The target is a MIP18 family-like domain-containing protein.

Target sequence: MYLSLFKTKYSLSLAEKVREKLRNFRDPVTGLSIVESQAMLSVKELDEGIIQIEFTPSSPYNPMAFSYAMALKAISLKVEGVKKVAVICKNHVMADRINEEVNR

Starting nanobody, numbered sequentially along the chain: QVQLQESGGGLVMTGGSLRLSCAVSGRPLDDLVIAWFRQAPGKEREFVSGMVMKYGMAYSADSVKDRFTISRDKTKNTVYLQMNSLKPEDTAVYYCAAMDDNFAADLIDEADYSYWGQGTQVTVSS

Here is the predicted structure of the unmutated complex.
């Protein structure tokens, strides 16, 4: 048995495909990708085609946090195989409202 | 290019209510983040309540969150601060301020706000 992990280009998980799509999306004003704009961002596949994204904005008071949550969802839904996306904003003063709205 | 004009201040008794208005000209509200700040005599200016205008997402400082409500009327290009259950410690000059919503910024940091009104006095008497 050989380790296929050394040849990751042969199979990327759905979560890895989503993360790569997000990494390539750049804010034309700042030049940063949406991933680089967050203090933390994780992508997990919870079930076949069900993606969960957790992110922590750069500041607990960043006013763009809802815009980021909406973009994370919209971009991830464009990845083939993604059926549903849940977005969880963490460590932000508006997190409860953001999470309620983006996951509606 | 953005101009802000506060109104609605005045003298009010403890327990009373006031509504402040911030008329915005030069740009539609949806392009802006708008917040109210206040400065009491001898104190640093402090954040009161702010809103991302495009989405109506708001946050208020803990000291006022149960008593003050920020709102907007997009058709009048105007932002409001409804102040209820007023206390003497709410006495201050109240300022509205704006920043562009396309900058990564901090809602409570006055240094991130590029446009400021002249302020309106609120005085709460016992």
């Amino acid at each position: 048995m050989y380790l296929s992990l050394f040849k990751t280009k042969y199979s990327l998980s759905l979560a890895e495909k989503v993360r790569e799509k997000l990494r390539n999306f750049r804010d034309p004003v700042t030049g940063l990708s949406i991933v680089e704009s967050q203090a933390m961002l994780s992508v997990k596949e919870l079930d076949e085609g069900i993606i969960q994204i957790e992110f922590t904005p750069s500041s607990p008071y960043n006013p763009m946090a809802f815009s980021y949550a909406m973009a994370l969802k919209a971009i991830s839904l464009k990845v083939e195989g993604v059926k549903k996306v849940a977005v969880i904003c963490k460590n932000h003063v508006m997190a409860d409202r953001i999470n309620e709205e983006v996951n509606r | 290019q953005v101009q802000l004009q506060e109104s609605g201040g005045g003298l009010v008794m403890t327990g009373g209510s006031l509504r402040l208005s911030c008329a915005v000209s030069g740009r539609p509200l949806d392009d802006l983040v708008i917040a109210w700040f206040r400065q009491a005599p001898g104190k640093e200016r402090e954040f009161v309540s702010g809103m991302v205008m495009k989405y109506g997402m708001a946050y208020s400082a803990d000291s006022v969150k149960d008593r003050f409500t920020i709102s907007r009327d997009k058709t009048k290009n105007t932002v409001y601060l409804q102040m209820n259950s007023l206390k003497p410690e709410d006495t201050a000059v109240y300022y509205c301020a704006a920043m562009d919503d396309n900058f990564a910024a901090d809602l409570i940091d006055e240094a991130d706000y590029s446009y400021w009104g002249q302020g309106t006095q609120v005085t709460v008497s016992s």

All structures and binding effects described here are inferred by computation, and none has been observed experimentally.

Following Y59H/L107F, the binder–target complex shows greatly improved predicted binding. In CDR3, L107 forms a backbone-to-backbone hydrogen bond with target Y61 and lies against that residue. F107 keeps both interactions and also reaches target P63, V93 and M94. In CDR2, the smaller H59 retains target V93 but gives up the tyrosine's contacts with Y61 and M94. The phenyl ring plausibly fills a hydrophobic patch that leucine only borders, although this design cannot separate the two mutations. Both enter the parent sequence, the best design so far and the basis for the next.

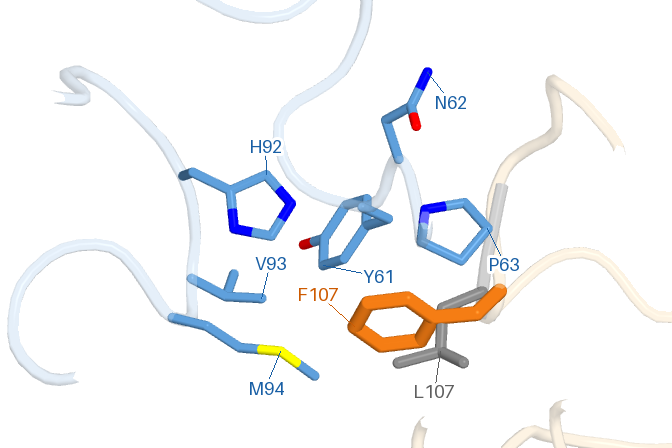
L107F beside target Y61, P63, V93 and M94, with the old side chain in gray, the new one in orange and target residues in blue. These views use one predicted model apiece and draw its polar contacts as dashes; only those that persist from model to model count as bonds in the text.

With D106L in place, the binder is predicted to fall far short of the parent sequence. D106 in CDR3 hydrogen-bonds to target S59 and rests against Y61, whereas the leucine variant yields no reliable bound structure. Leucine is similar in size but cannot accept a side-chain hydrogen bond, which suggests that this position needs polarity. D106 stays.

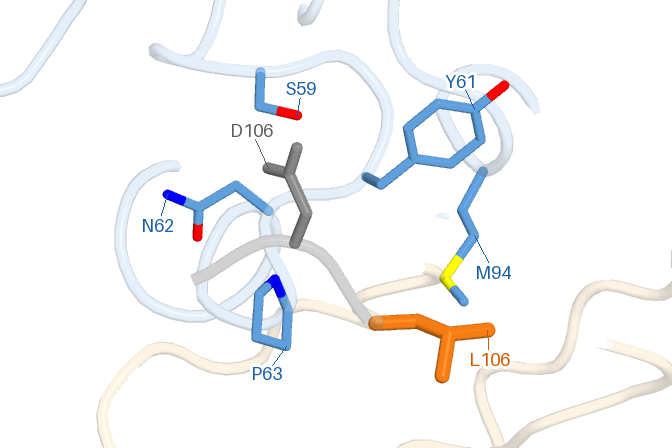
D106L, superimposed on the earlier design's pose, near target S59 and Y61.

The modelled complex with the binder bearing M57Q is likely looser than with the parent sequence. M57 in CDR2 lies across target F66, M94, R97, I98 and E101. Glutamine still meets F66, M94 and R97 but loses I98 and E101. Its amide is probably a poorer partner than the flexible thioether for this surface, where even charged residues offer nonpolar stems. Methionine is retained.

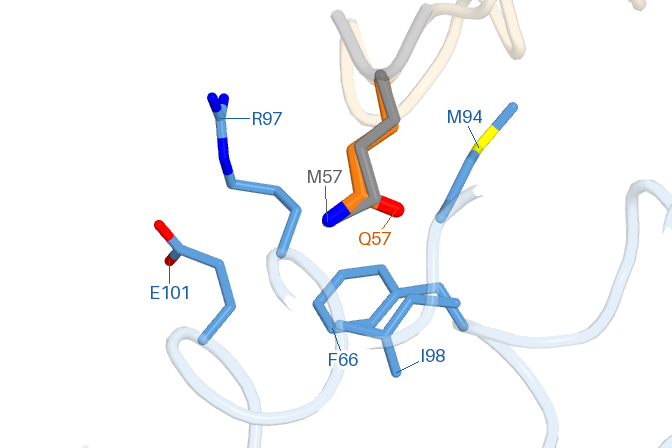
M57Q with target F66, M94, R97, I98 and E101.

Modeling suggests that, upon F107I, the binder loses much of its affinity for the target. Isoleucine preserves the backbone hydrogen bond and contact with target Y61, but no longer reaches P63, V93 or M94. New contacts elsewhere do not compensate: binder D101 meets target M64, while binder F103 meets target Y68 and forms a backbone hydrogen bond with N62. This single mutation shows that hydrophobicity alone is insufficient at position 107, where the reach and flat shape of phenylalanine seem to matter. F107 remains.

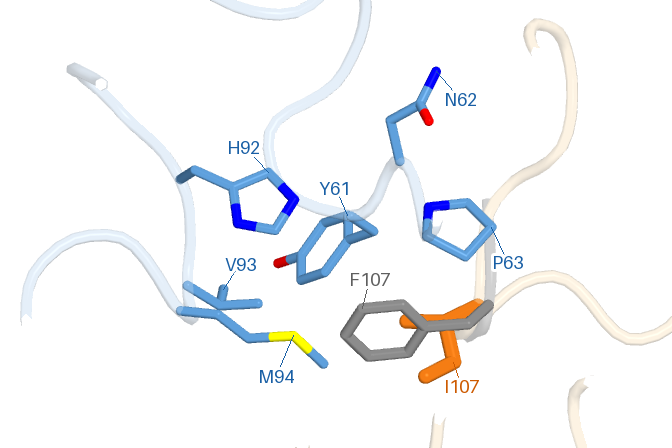
F107I with target Y61, P63, V93 and M94.

Following F107L/I108V, predicted binding is severely impaired. In the parent sequence, both CDR3 residues touch target Y61, and F107 extends to P63, V93 and M94. The variant cannot be placed on the target with confidence, so its contacts are unknown. Loss of the ring is a reasonable explanation in light of F107I, but the shorter valine is not tested separately. Neither mutation is kept.

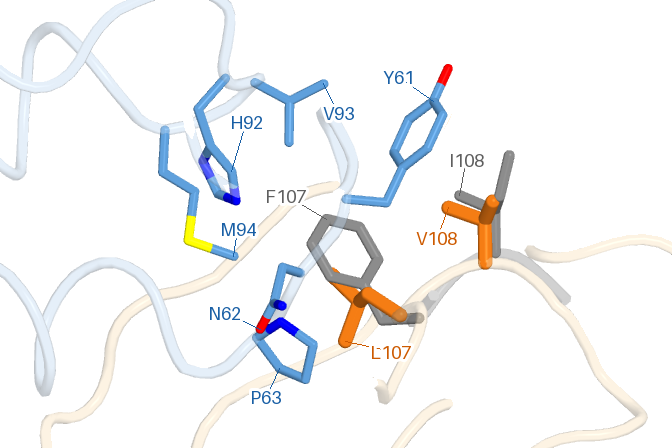
F107L/I108V with target Y61, P63, V93 and M94.

With F103H in place, the binder appears in the model to outbind the parent sequence. F103 in CDR3 only grazes target P63 and M64. H103 hydrogen-bonds to target D27, lies against D27, T30 and M64, and forms backbone hydrogen bonds with N62 and Y68. Imidazole keeps a flat ring while adding nitrogens that can donate or accept hydrogen bonds, which may suit this more polar edge of the site. H103 joins the parent sequence.

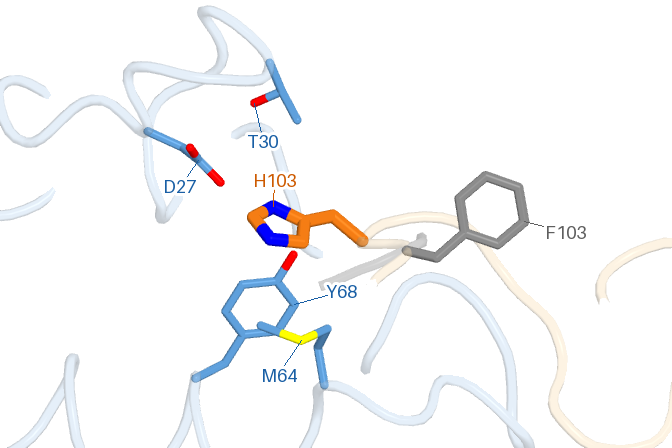
F103H, with the old binder superimposed on the new pose, near target D27, T30, M64 and Y68.

The computed complex with the binder bearing D100K is likely no different in strength from that of the parent sequence. Neither aspartate nor lysine at this CDR3 position makes a lasting contact with the target, which would explain why even a charge reversal has little effect. D100 is left in place.

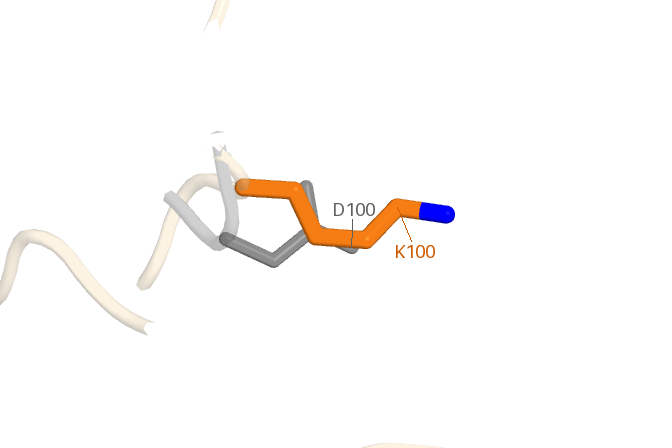
D100K, with no target residue near enough to be drawn.

Modeling suggests that, upon I108P, the binder's affinity drops sharply. Proline touches target Y61 as isoleucine does, and binder H59 gains a contact with Y61. The neighboring binder F107, however, no longer packs against target Y61 or V93. Proline restricts the backbone and may displace the ring beside it, so a mutation can keep its own contact while disturbing another. It is discarded.

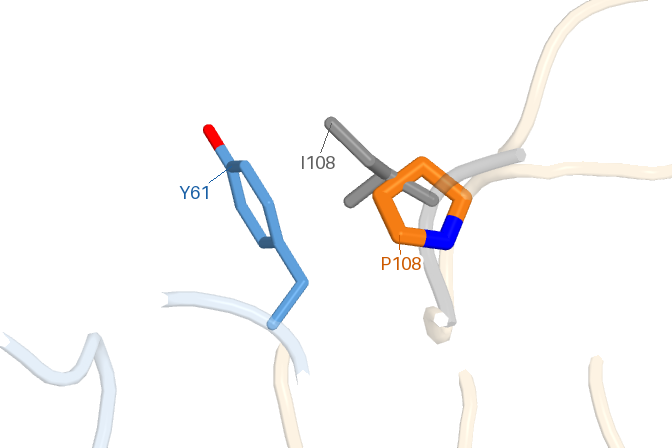
I108P with target Y61.

Following V33P, the complex shows strongly impaired predicted binding. Both valine and proline at this CDR1 position touch target P63, and binder M57 gains a contact with target M94. The contacts do not explain the loss. Proline's lack of a backbone NH might unsettle the strand at the base of the loop. V33 is retained.

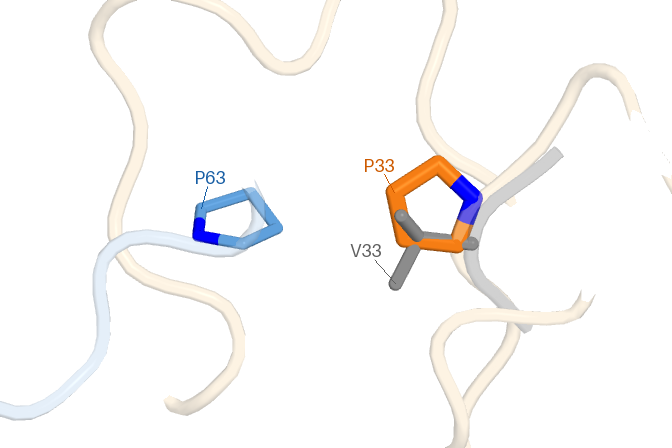
V33P with target P63.

With D101N/F107I in place, the binder is expected to underperform the parent sequence. In CDR3, D101 merely brushes target M64, and N101 is similarly marginal at P63 and M64. I107 holds the backbone hydrogen bond and touches target Y61, P63 and M94, but misses V93, while binder H59 picks up Y61. The decline agrees with the earlier result for F107I alone, though the share due to asparagine is unknown. Both mutations are dropped.

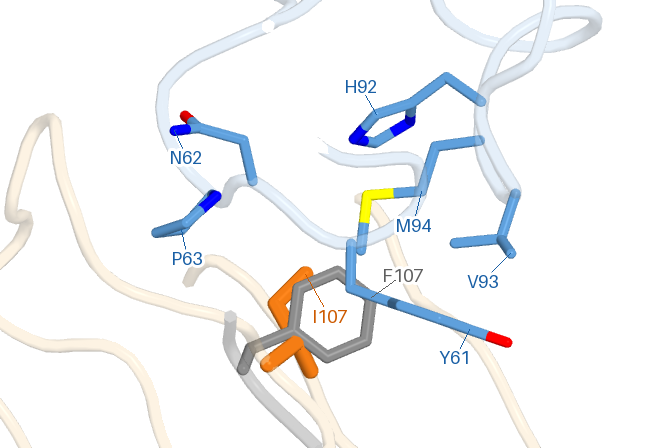
F107I, in the D101N/F107I design, with target Y61, P63, V93 and M94.

The predicted complex with the binder bearing G56Q/A104V is likely looser than with the parent sequence. G56 in CDR2 has no persistent target contact, and glutamine only skims target R97. In CDR3, valine exchanges alanine's faint contact with target N62 for an equally faint one with T30. The added bulk buys little interface and may strain either loop, but the contacts identify no clear cause. The parent sequence is unchanged.

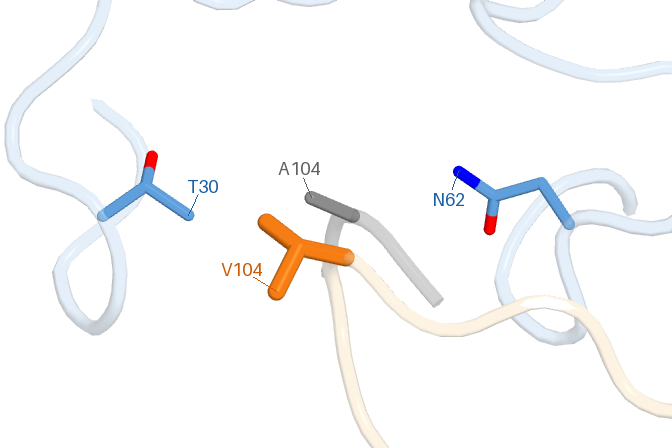
A104V with target T30 and N62.

Modeling suggests that, upon V33N/A104M, the binder loses considerable affinity. N33 scarcely reaches target P63, against which valine sits firmly. M104 extends toward target T30, S58 and N62 without settling on any of them. Weaker nonpolar packing at position 33 and poorly accommodated bulk at position 104 could each contribute. Neither mutation is carried forward.

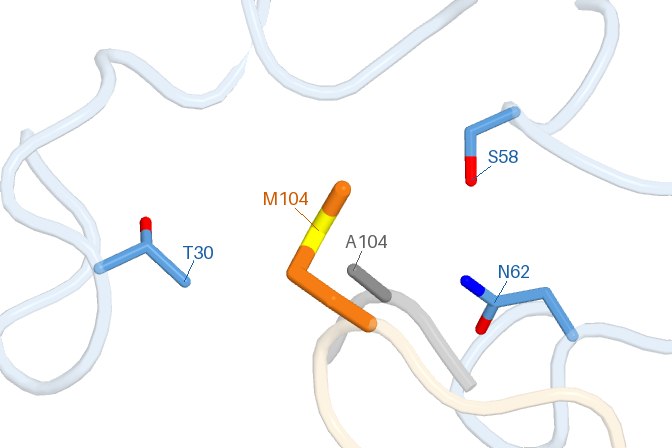
A104M with target T30, S58 and N62.

Following D106N/F107W, computed binding is much weaker. N106 loses the hydrogen bond to target S59 and only grazes S59, Y61 and P63. W107 keeps the backbone hydrogen bond and contacts with target Y61, P63 and M94, but not V93. Binder A104 gains target M64, while binder H103 loses both M64 and its hydrogen bond to target D27. The neutral amide may be an inadequate substitute for the carboxylate, or the larger indole may shift CDR3. The pair is not adopted.

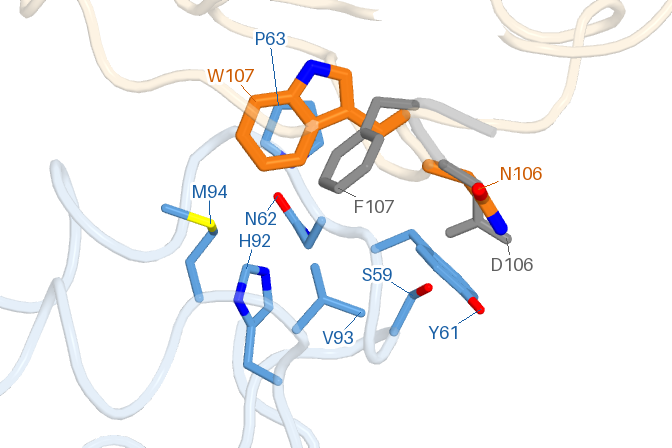
D106N/F107W with target S59, Y61, P63, V93 and M94.

With V33T/H103N/I108F in place, the binder is predicted to bind far less well than the parent sequence. No dependable bound structure emerges. The mutations alter the binder's V33 contact with target P63, its H103 interactions around target D27, and its I108 contact with target Y61 all at once, so the loss cannot be assigned to any one of them. All three are set aside.

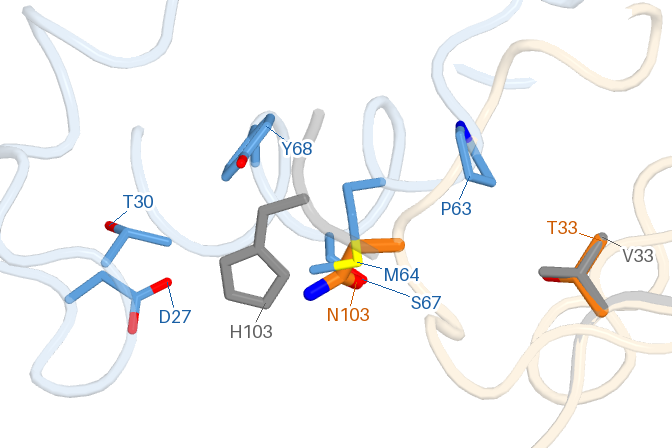
H103N and V33T, superimposed on the earlier design's pose, near target D27, T30, P63, M64 and Y68.

The modelled complex with the binder bearing Y55F/H59Y/I108K is likely less tight than with the parent sequence. F55 in CDR2 touches target F66 and M70 just as tyrosine does. Y59 adds target Y61 to its V93 contact, and K108 still lies against Y61. Elsewhere, binder A104 gains target P63 and M64, binder H103 loses M64 and its hydrogen bond to D27, and binder F107 loses V93. The larger residue at 59 or the charge at 108 might disturb the fit around F107, but neither is tested alone. The parent sequence stands.

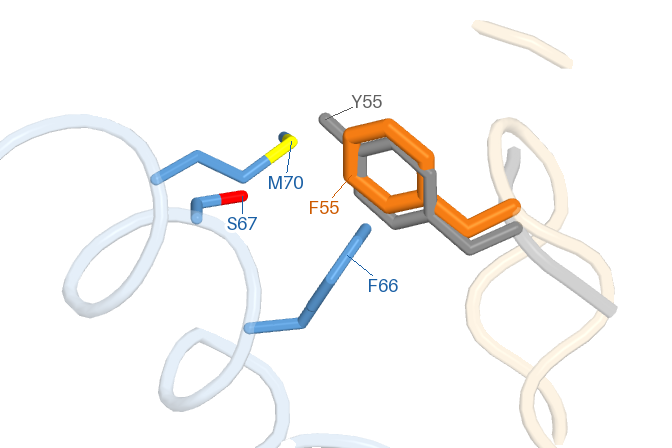
Y55F, in the Y55F/H59Y/I108K design, with target F66, S67 and M70.

Modeling suggests that, upon Y55F/D101P/I108V, the binder gains affinity for the target. F55 retains target F66 and M70, and V108 retains Y61. P101 packs against target P63, whereas aspartate only brushed M64. Binder M57 gains target M94 and binder N102 gains M64, while binder V33 loses P63.

Proline may stiffen CDR3 and offer a better nonpolar partner for target P63, but credit belongs to the combination, whose other mutations have also appeared in designs predicted to be weaker. Binder H103 again loses target M64 and the hydrogen bond to D27, so those interactions are evidently not required for a predicted gain. All three mutations enter the parent sequence.

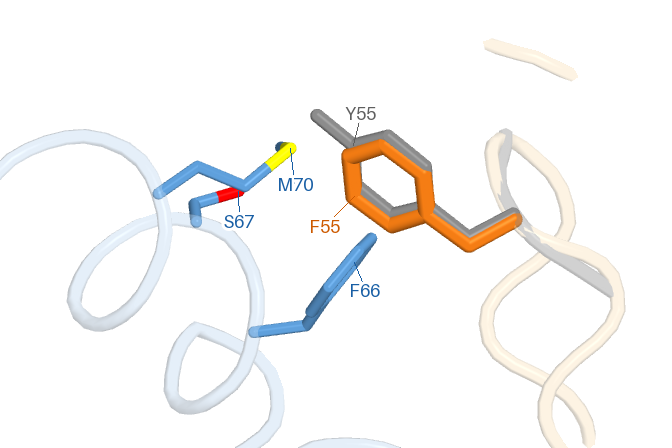
Y55F, in the Y55F/D101P/I108V design, with target F66, S67 and M70.

Following L32F, the complex shows essentially unchanged predicted binding. Neither side chain at this CDR1 position engages the target steadily, and the loss of binder V52's contact with target P63 has no evident cost. An aromatic ring seems to add little where it finds no partner. L32 stays.

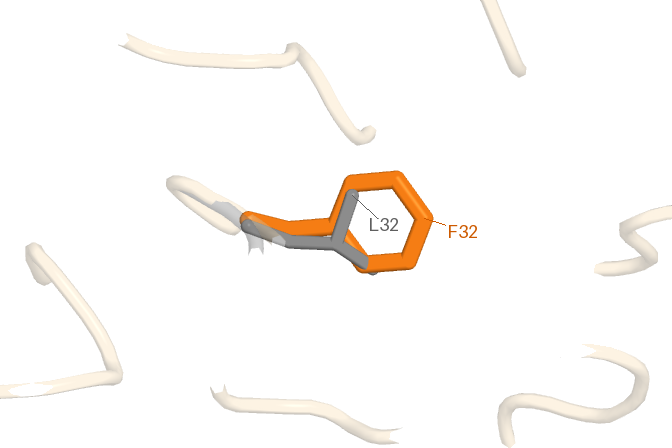
L32F, with no target residue within drawing range.

With A58I in place, the binder appears by prediction to underperform the parent sequence. Alanine and isoleucine at this CDR2 position both make only glancing contact with target M94, so the contacts leave the decline unexplained. The branched side chain may perturb the segment carrying binder M57 and H59. Alanine is kept.

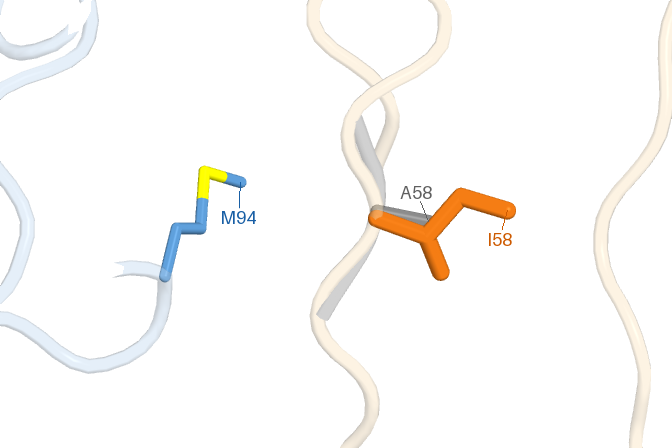
A58I with target M94.

The computed complex with the binder bearing N102Q is likely about as tight as with the parent sequence. Both amides at this CDR3 position rest against target M64, and the extra methylene brings no new partner. N102 is retained.

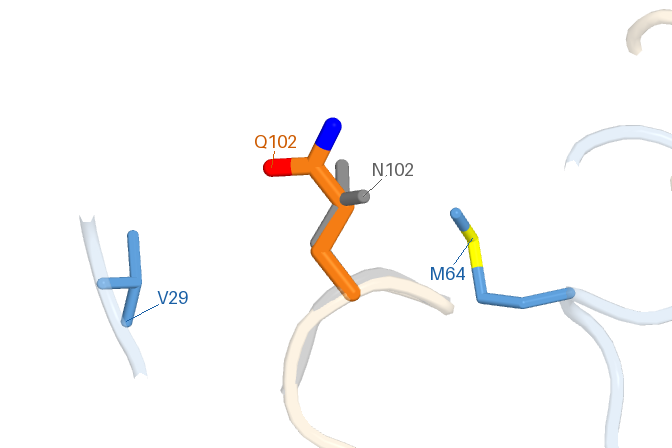
N102Q with target V29 and M64.

The best design overall carries Y55F/Y59H/D101P/F103H/L107F/I108V. It is predicted to bind far better than the starting nanobody, and its interface is modelled with confidence.

Final sequence: QVQLQESGGGLVMTGGSLRLSCAVSGRPLDDLVIAWFRQAPGKEREFVSGMVMKFGMAHSADSVKDRFTISRDKTKNTVYLQMNSLKPEDTAVYYCAAMDPNHAADFVDEADYSYWGQGTQVTVSS

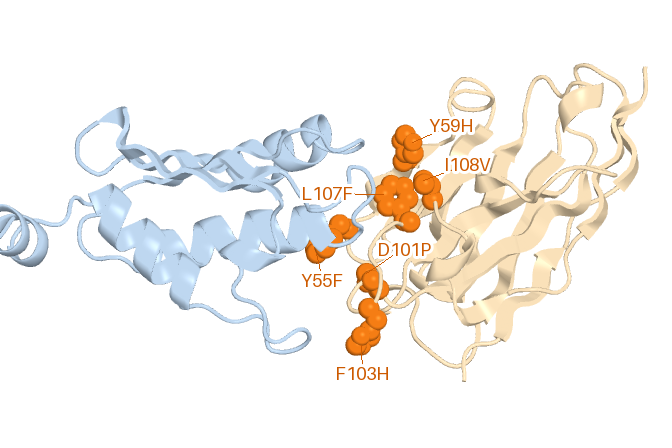
The whole final complex, with the target in pale blue, the binder in pale orange and side chains that differ from the start as orange spheres.

The predictions favor a binder that covers the target's hydrophobic surface around Y61, P63, V93 and M94. Binder F107 is central, combining a backbone hydrogen bond to target Y61 with a ring that spans this patch. Around it, binder H59 touches target Y61 and V93, binder V108 touches Y61, and binder V52 and P101 meet P63. On the adjoining helices, the favored arrangement places an aromatic residue at binder position 55 against target F66 and M70, and methionine at binder position 57 across target F66, M94, R97, I98 and E101. Either amide at binder position 102 serves against target M64.

Aspartate is favored at binder position 106 and histidine at 103, although the final model shows D106 against target Y61 without its S59 hydrogen bond, and H103 without a steady contact. The predictions argue against replacing binder F107 with isoleucine, D106 with leucine or M57 with glutamine, against proline at 33 or 108, and against isoleucine at 58. Tryptophan at 107 and larger residues at 56 or 104 are also unpromising, though they were tested only in combinations. Binder positions 32 and 100 make no steady contact with the target and tolerate the mutations tried without predicted benefit.